Substitutions in a minibinder against a PaaI family thioesterase

The target is a PaaI family thioesterase from Sphingomonadales.

Target sequence: MDRVRTYGHGGALGISYVDHGPDWCMLSLPYDDRLVAGRDGVLASGPIVSLMDMATSLSLWVKLGRFRPQATLDLRIDYLRPARPGAAIVGRGECYGITRSVGFTRGIAHDGDPGDPVAHVSATFMFTDAG

Starting binder sequence: QLFPALARAFEEAARARSEDEARRIGRDFLREHPEDLPPPVPRSEAELDEYLALRARRGASPVEAVRALFLLIIVNDGYPLVELVDASADDLR

Backbone model:
């Protein structure tokens, strides 16, 4: 009678796991016509925000080796260019710093060539548990 | 309910010291939660072995492969989307 919050917002967008390292995580957002903005085939920015929020959040978990509950303090995305129509977007997030209460991350999104990114991301998270 | 167990398993896997321990953690999780795991997540020991072999061909240690399994589960079914909190000065008052 109470609606349970579903896990799987990444599943609804088709976001899938690609790989991770000690302080980074890489995810993929498949192309889907339903996610384009308007008539020109350009992918909407909302799914890319979700992709990068997840990739940078997970980079903290892999760095820590455990889950800590967290809230996004700030997430900034600089869009450099539109993604090519029909291309999947790869997001790579990495943790470059952790304090007692705050995780610092950055990342890129690209449509096939990480040397030619679609967006740069910077994100800061506050750990909401006692530590 | 899946997420608390998943978080514990991820932490256990991150601390595993041997291939056998990592495989045990993966197997035990799959046995305890068989109906909560959607494709493409492995749902049997045979599928788990195939997944781990695939990761090994790409250079993953068994510990890294089991960690990757739990990240796959988090991303594809169990990851809670954390609400964005704009921590501007007004929001922190």
């Amino acid at each position: 009678m109470d609606r349970v919050r579903t896990y799987g917002h990444g599943g609804a967008l088709g976001i899938s796991y690609v790989d991770h390292g000690p302080d980074w995580c890489m995810l993929s957002l498949p192309y889907d016509d339903r996610l384009v903005a308007g008539r020109d085939g350009v992918l909407a920015s909302g799914p890319i925000v979700s992709l990068m929020d997840m990739a940078t959040s997970l980079s903290l978990w892999v760095k820590l080796g455990r889950f800590r509950p967290q809230a996004t303090l700030d997430l900034r995305i600089d869009y450099l260019r539109p993604a090519r129509p029909g291309a999947a977007i790869v997001g790579r997030g990495e943790c470059y710093g952790i304090t007692r209460s705050v995780g610092f991350t950055r990342g890129i999104a690209h449509d096939g060539d990480p040397g030619d990114p679609v967006a740069h991301v910077s994100a800061t998270f506050m750990f909401t548990d006692a530590g | 309910q899946l997420f608390p167990a998943l978080a514990r398993a991820f932490e256990e896997a991150a601390r595993a010291r041997s291939e056998d321990e990592a495989r045990r953690i993966g197997r035990d999780f799959l046995r305890e939660h068989p109906e909560d795991l959607p494709p493409p997540v492995p749902r049997s020991e045979a599928e788990l072995d195939e997944y781990l072999a695939l990761r090994a061909r790409r250079g993953a240690s068994p510990v890294e492969a089991v960690r990757a399994l739990f990240l796959l589960i988090i991303v594809n079914d169990g990851y809670p989307l954390v609400e964005l909190v704009d921590a501007s000065a007004d929001d922190l008052r």

All structures and binding outcomes here are computed predictions, not measurements.

1. F10E replaces a phenylalanine in binder helix 1 that rests against target W61, V62, G65 and R66. Following this substitution, the binder is predicted to bind far more weakly, and the starting design remains the running best. No reliable bound arrangement emerges, probably because a charged carboxylate suits this largely nonpolar patch poorly.

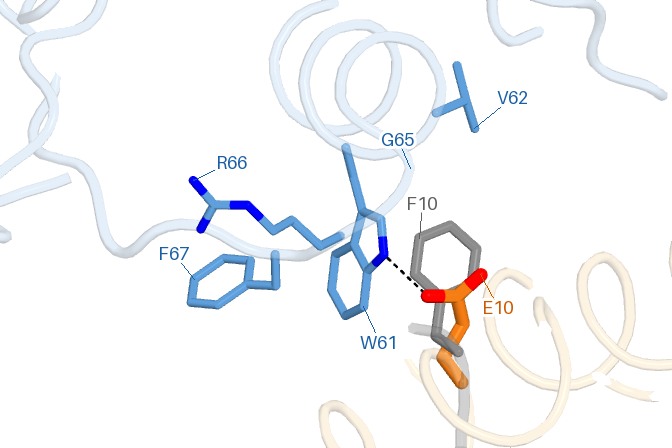
F10E beside target W61, V62, G65, R66 and F67, with the old side chain gray, the new one orange and target residues blue. The close-ups each come from a single predicted structure, whose polar contacts are dashed; only those that persist from model to model count as bonds in the text.

2. P80M changes a binder loop proline that touches target Y7. Once it is introduced, the binder is predicted to be neither tighter nor weaker, so it is not kept. The binder shifts, and its M80 meets target M54 and forms a backbone hydrogen bond with target G8, perhaps an even trade for the old contact.

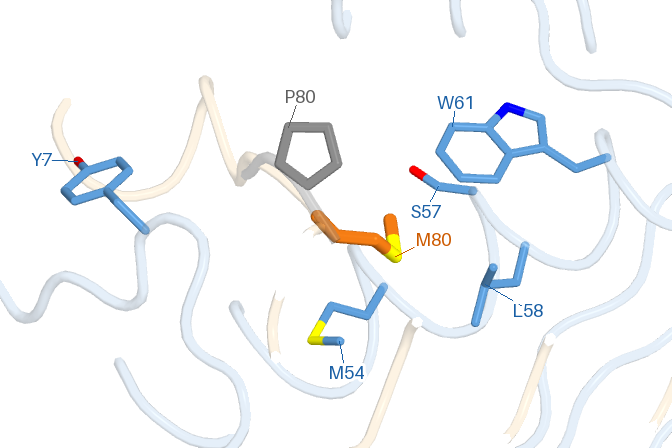
P80M with target Y7, M54, S57, L58 and W61.

3. F10H and Y79N alter the binder ring lying against target W61 and V62, and a loop tyrosine that grazes target Y7 and M54. Flag on this pair: possible affinity loss, so neither is kept. The mutant cannot be placed reliably. Histidine may be too polar for the patch, although Y79N could also contribute.

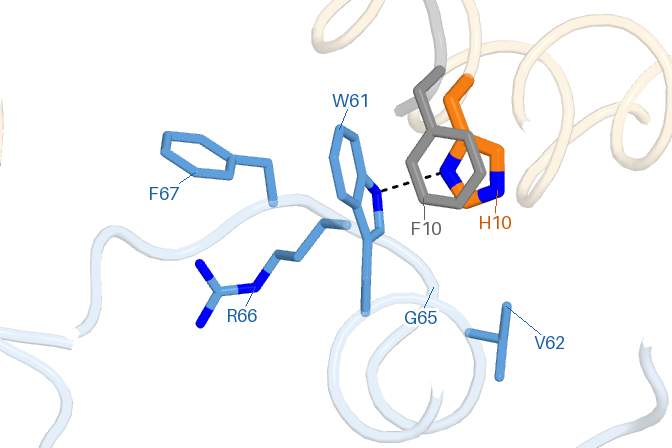
F10H with target W61, V62, G65, R66 and F67.

4. F3Y changes a helix 1 contact with target W61 and F67, while L81G removes a helix 5 side chain touching target M54. In this model, the pair appears to leave binding no better or worse, and the running best stands. Binder Y3 keeps both partners, while G81 has no lasting contact. The shifted binder may compensate, as its R67 hydrogen-bonds to the target V62 backbone and its Y79 meets target S57.

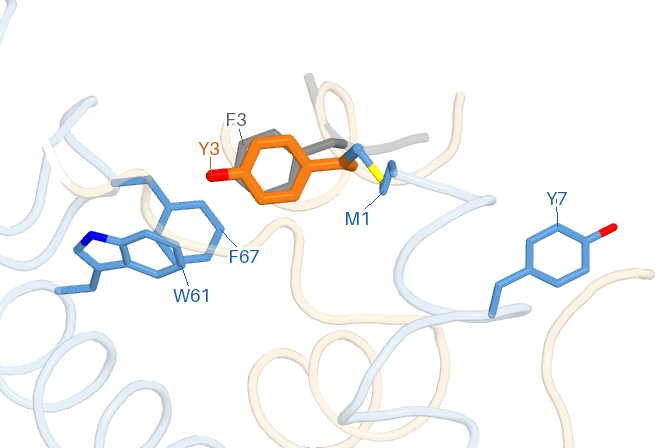
F3Y with target M1, Y7, W61 and F67.

5. L72Y replaces a helix 4 leucine lying against target Y17. Following this substitution, the binder is predicted to bind about as strongly as before, and leucine stays. The binder moves but the tyrosine keeps the same partner, suggesting room for a ring without much benefit from one.

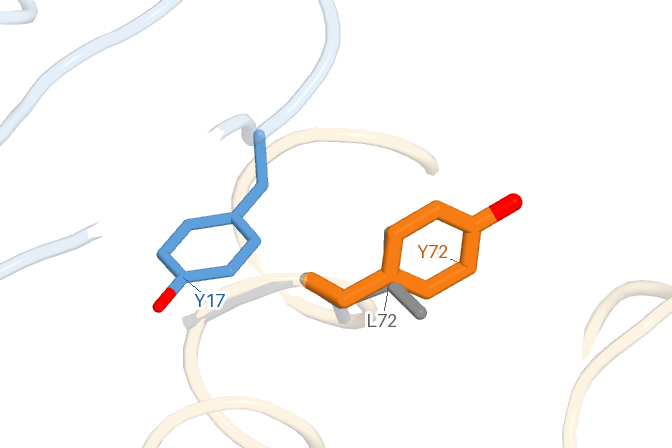
L72Y with target Y17.

6. V85A trims a helix 5 valine that contacts target A71. Once it is introduced, the design becomes a tighter binder in the prediction and is the new running best. Binder A85 now sits against target W61, R68 and P69, while binder F3 leaves target F67. The smaller side chain probably lets helix 5 settle into a better position.

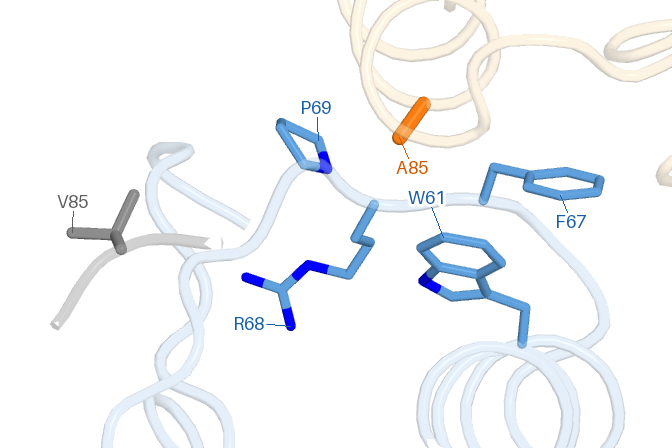
V85A with target W61, F67, R68 and P69, the old binder laid onto the new pose.

7. L2F in helix 1 and Y51F in helix 3 change residues with no lasting target contact. Flag on this pair: possible affinity gain, and both join the running best. Neither phenylalanine engages the target, although binder R67 gains contact with target V62, and binder P80 with target G8. Any effect seems indirect and cannot be assigned to either substitution.

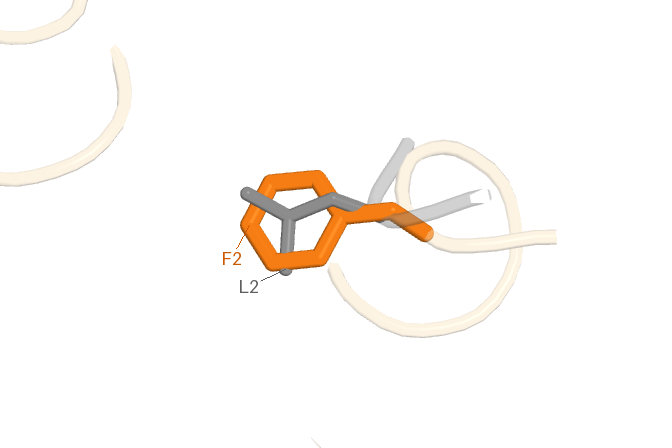
L2F, with no target residue close enough to draw.

8. F10D replaces the helix 1 ring, which now touches target W61, V62, G65, R66 and F67. In this model, it appears to leave the binder worse at binding, and it is dropped. Binder D10 touches only target W61, with a hydrogen bond, and the pose shifts. That bond probably cannot replace the ring's broad nonpolar coverage, consistent with the glutamate and histidine mutants.

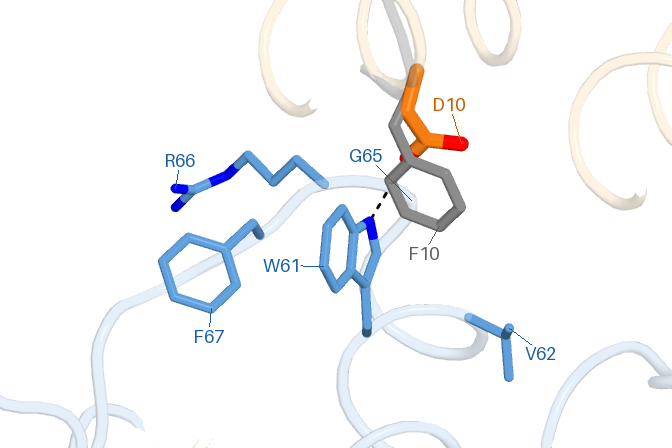
F10D with target W61, V62, G65, R66 and F67.

9. P39I changes a loop proline with no stable target contact, and L84M a helix 5 leucine against target F67. Following these substitutions, the binder is predicted to bind far more weakly, and neither is kept. Binder I39 skims target R3 and binder M84 moves to target W61, while binder S88 loses its hydrogen bond to the target F67 backbone. Either a looser loop or a repacked helix 5 could be responsible.

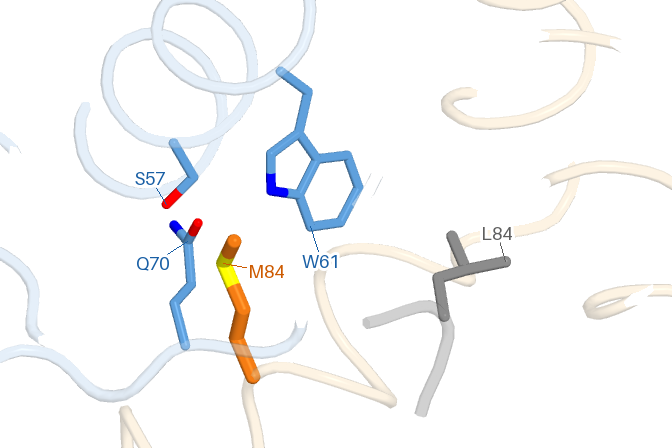
L84M with target S57, W61 and Q70, the old binder laid onto the new pose.

10. A68N enlarges a helix 4 alanine that sits against target Y17. Once it is introduced, the design is expected to be a much weaker binder, so the running best stands. No dependable complex is predicted. The larger, polar amide probably does not fit where the helix approaches this aromatic ring.

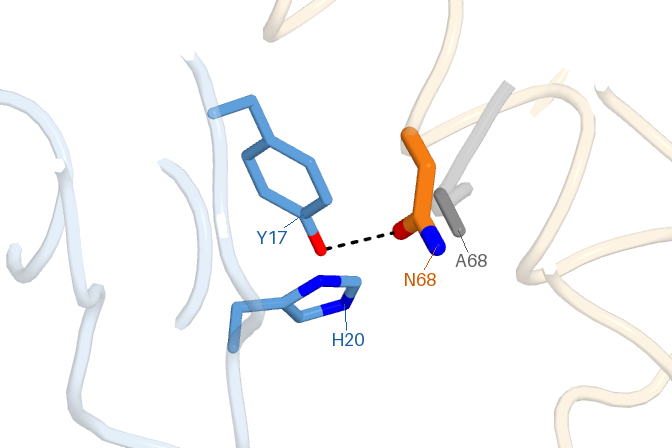
A68N with target Y17 and H20.

11. V75L lengthens a helix 4 valine nestled among target I15, S16, Y17, L27 and M54. Flag on V75L: possible affinity loss, so valine stays. Leucine reaches the same residues, but the binder shifts, and its N76 loses both contact with target S16 and a hydrogen bond to the target Y17 backbone. The extra bulk may push the helix off this strand.

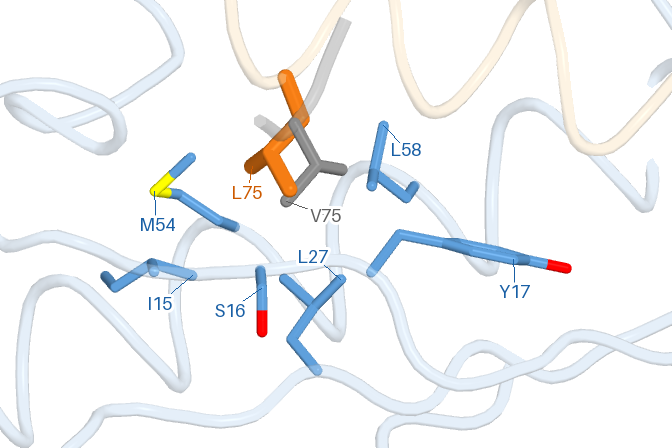
V75L with target I15, S16, Y17, L27, M54 and L58.

12. V75P puts proline in place of the same pocket-filling valine. In this model, it appears to leave the binder far worse at binding, and it is discarded. Proline retains target I15, S16 and M54 but misses Y17 and L27, and the pose changes. It likely fills the pocket poorly and, lacking a backbone NH, distorts helix 4.

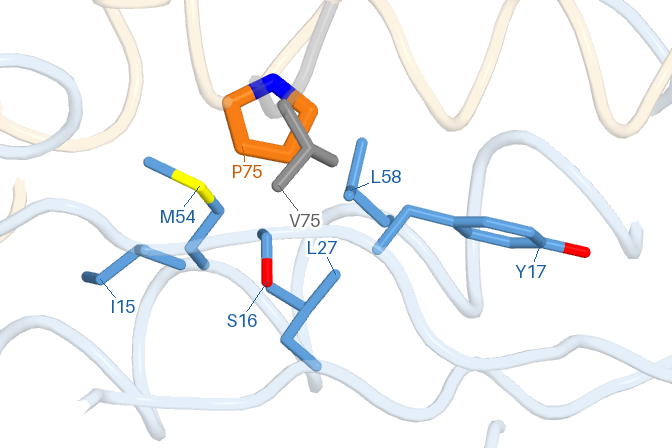
V75P with target I15, S16, Y17, L27, M54 and L58.

13. A7I enlarges a helix 1 contact with target F67, and L81F a helix 5 contact with target M54, L58 and W61. Following these substitutions, the binder is predicted to bind more weakly, and both are dropped. Binder I7 keeps its partner and F81 lies on target W61 and F67, while binder F10 loses target G65 and F67. Either larger side chain may crowd this aromatic patch.

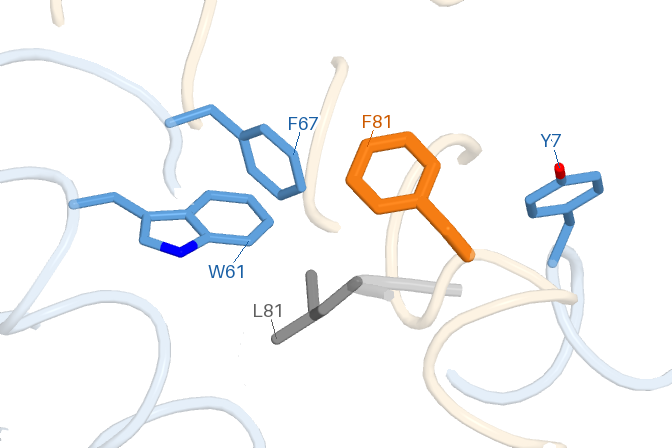
L81F with target Y7, W61 and F67, the old binder laid onto the new pose.

14. A68G removes the helix 4 methyl group against target Y17, and L92R replaces a helix 5 leucine with no persistent target contact. Once both are introduced, the design becomes a tighter binder in the model and takes over as the running best. Binder G68 only brushes target Y17 and H20, and binder R92 lies near target R66, a normally repulsive pairing. A preference for small residues at 68 would also fit A68N, but the contacts do not settle which substitution helps.

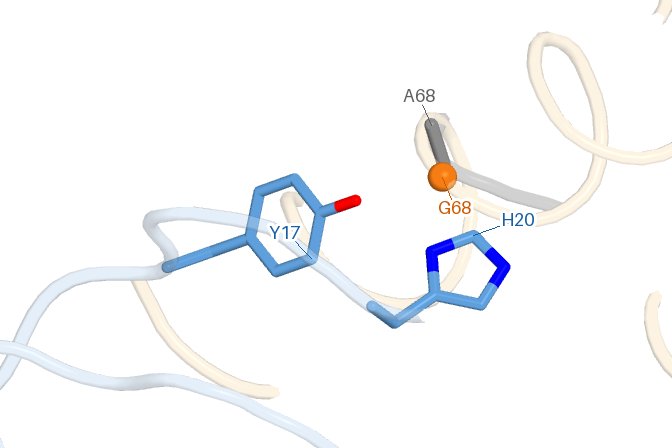
A68G with target Y17 and H20.

15. E11K reverses a helix 1 charge beside target R66, and I74V shortens a helix 4 contact with target F67. Flag on this pair: possible no-op for affinity, and neither is carried forward. Both residues keep their partners, and binder S88 regains a hydrogen bond to the target F67 backbone that the previous mutant had lost. Position 11 may depend more on side-chain packing than on charge.

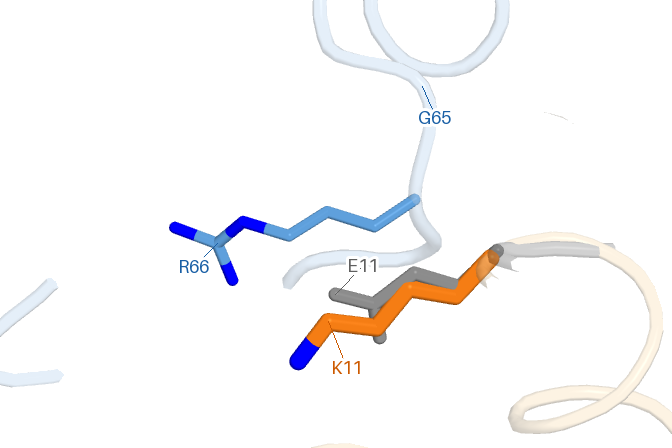
E11K with target G65 and R66.

16. D77N neutralizes a helix 4 aspartate in marginal contact with target R5. In this model, it appears to leave the binder better at binding, and it enters the running best. Binder N77 only grazes target Y7, so the contacts do not explain the gain. One possibility is that a neutral amide sheds water more easily at the interface edge.

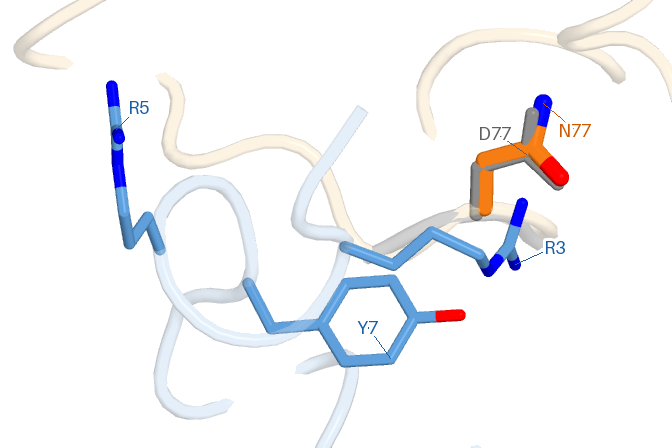
D77N with target R3, R5 and Y7.

17. E11N shortens the helix 1 residue against target R66, and V75M replaces the valine among target I15, S16, Y17, L27 and M54. Following these substitutions, predicted binding is far weaker, and neither is kept. Binder N11 keeps its partner, M75 trades target I15 and M54 for L58, and binder F10 loses target W61 and G65. An overfilled pocket would agree with V75L, though E11N may contribute.

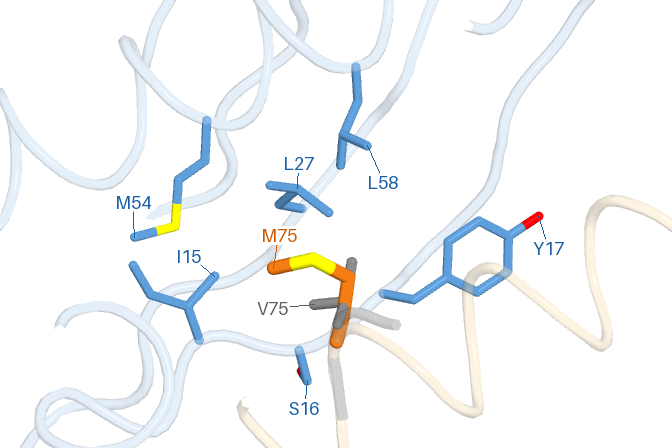
V75M with target I15, S16, Y17, L27, M54 and L58.

18. P80A replaces the loop proline on target T6 and Y7, and L81F the neighboring leucine on target L58 and W61. Once both are introduced, the design is predicted to be a much weaker binder, and the running best stands. Binder A80 keeps only target Y7, while F81 adds target S57 and Q70. Binder V75 and N76 lose their packing against target Y17 and S16, respectively, suggesting that the bulkier ring or a more flexible loop displaces helix 4.

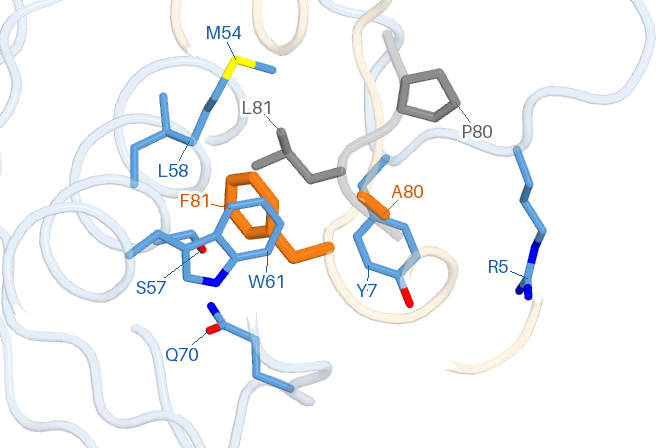
L81F and P80A with target R5, Y7, M54, S57, L58, W61 and Q70.

19. R55F replaces a helix 3 arginine salt-bridged to target D19, and L71T a helix 4 leucine against target Y17, H20 and V62. Flag on this pair: possible large affinity loss, so both are dropped. The mutant has no trustworthy placement on the target. Phenylalanine cannot pair with a charge and threonine offers less nonpolar surface, so either could be the cause.

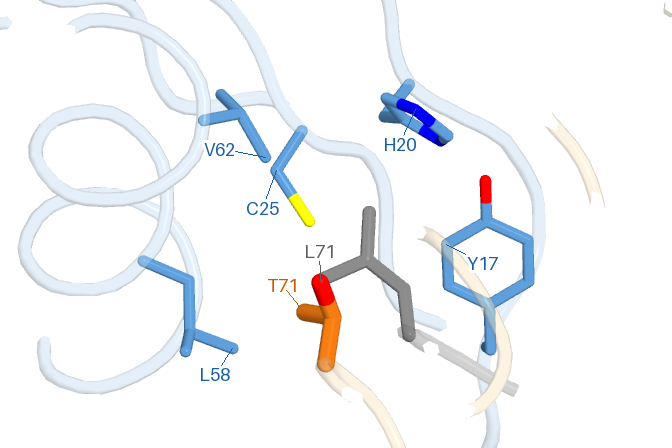
L71T with target Y17, H20, C25, L58 and V62.

The overall best design carries L2F, Y51F, A68G, D77N, V85A and L92R. It is predicted to bind far better than the starting design, with a confidently modelled interface.

Final binder sequence: QFFPALARAFEEAARARSEDEARRIGRDFLREHPEDLPPPVPRSEAELDEFLALRARRGASPVEAVRGLFLLIIVNNGYPLVELADASADDRR

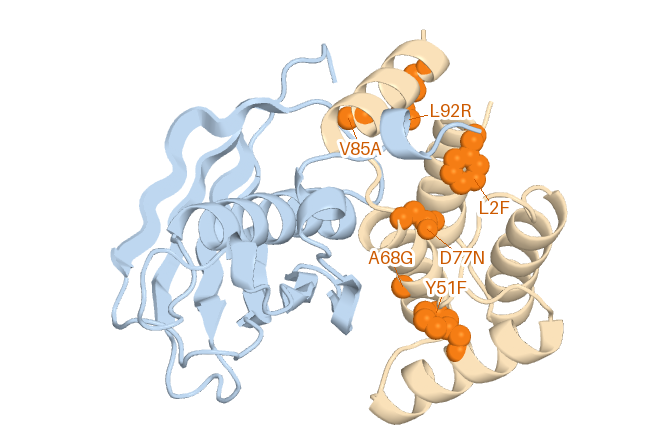
The whole final complex, with the target pale blue, the binder pale orange and side chains that differ from the start as orange spheres.

The predictions favor a binder with closely fitted nonpolar anchors: phenylalanine at 10 across target W61, V62 and the G65 to F67 loop, and valine at 75 in the pocket lined by target I15, Y17, L27 and M54. They favor small residues where the helices seem to approach closely, with alanine at 85 and glycine or alanine at 68, and they prefer neutral asparagine to aspartate at 77.

Binder leucines 71, 81 and 84 extend the modelled nonpolar surface, although none is tested alone. Around it, binder R55 and R58 pair with target D19, and binder E64, R67 and N76 hydrogen-bond to target H20, V62 and Y17, respectively.

The predictions argue against polar or charged residues at binder position 10, asparagine at 68, and proline or longer side chains at 75. From paired substitutions only, they also caution against phenylalanine at 81 and against giving up R55 and L71 together.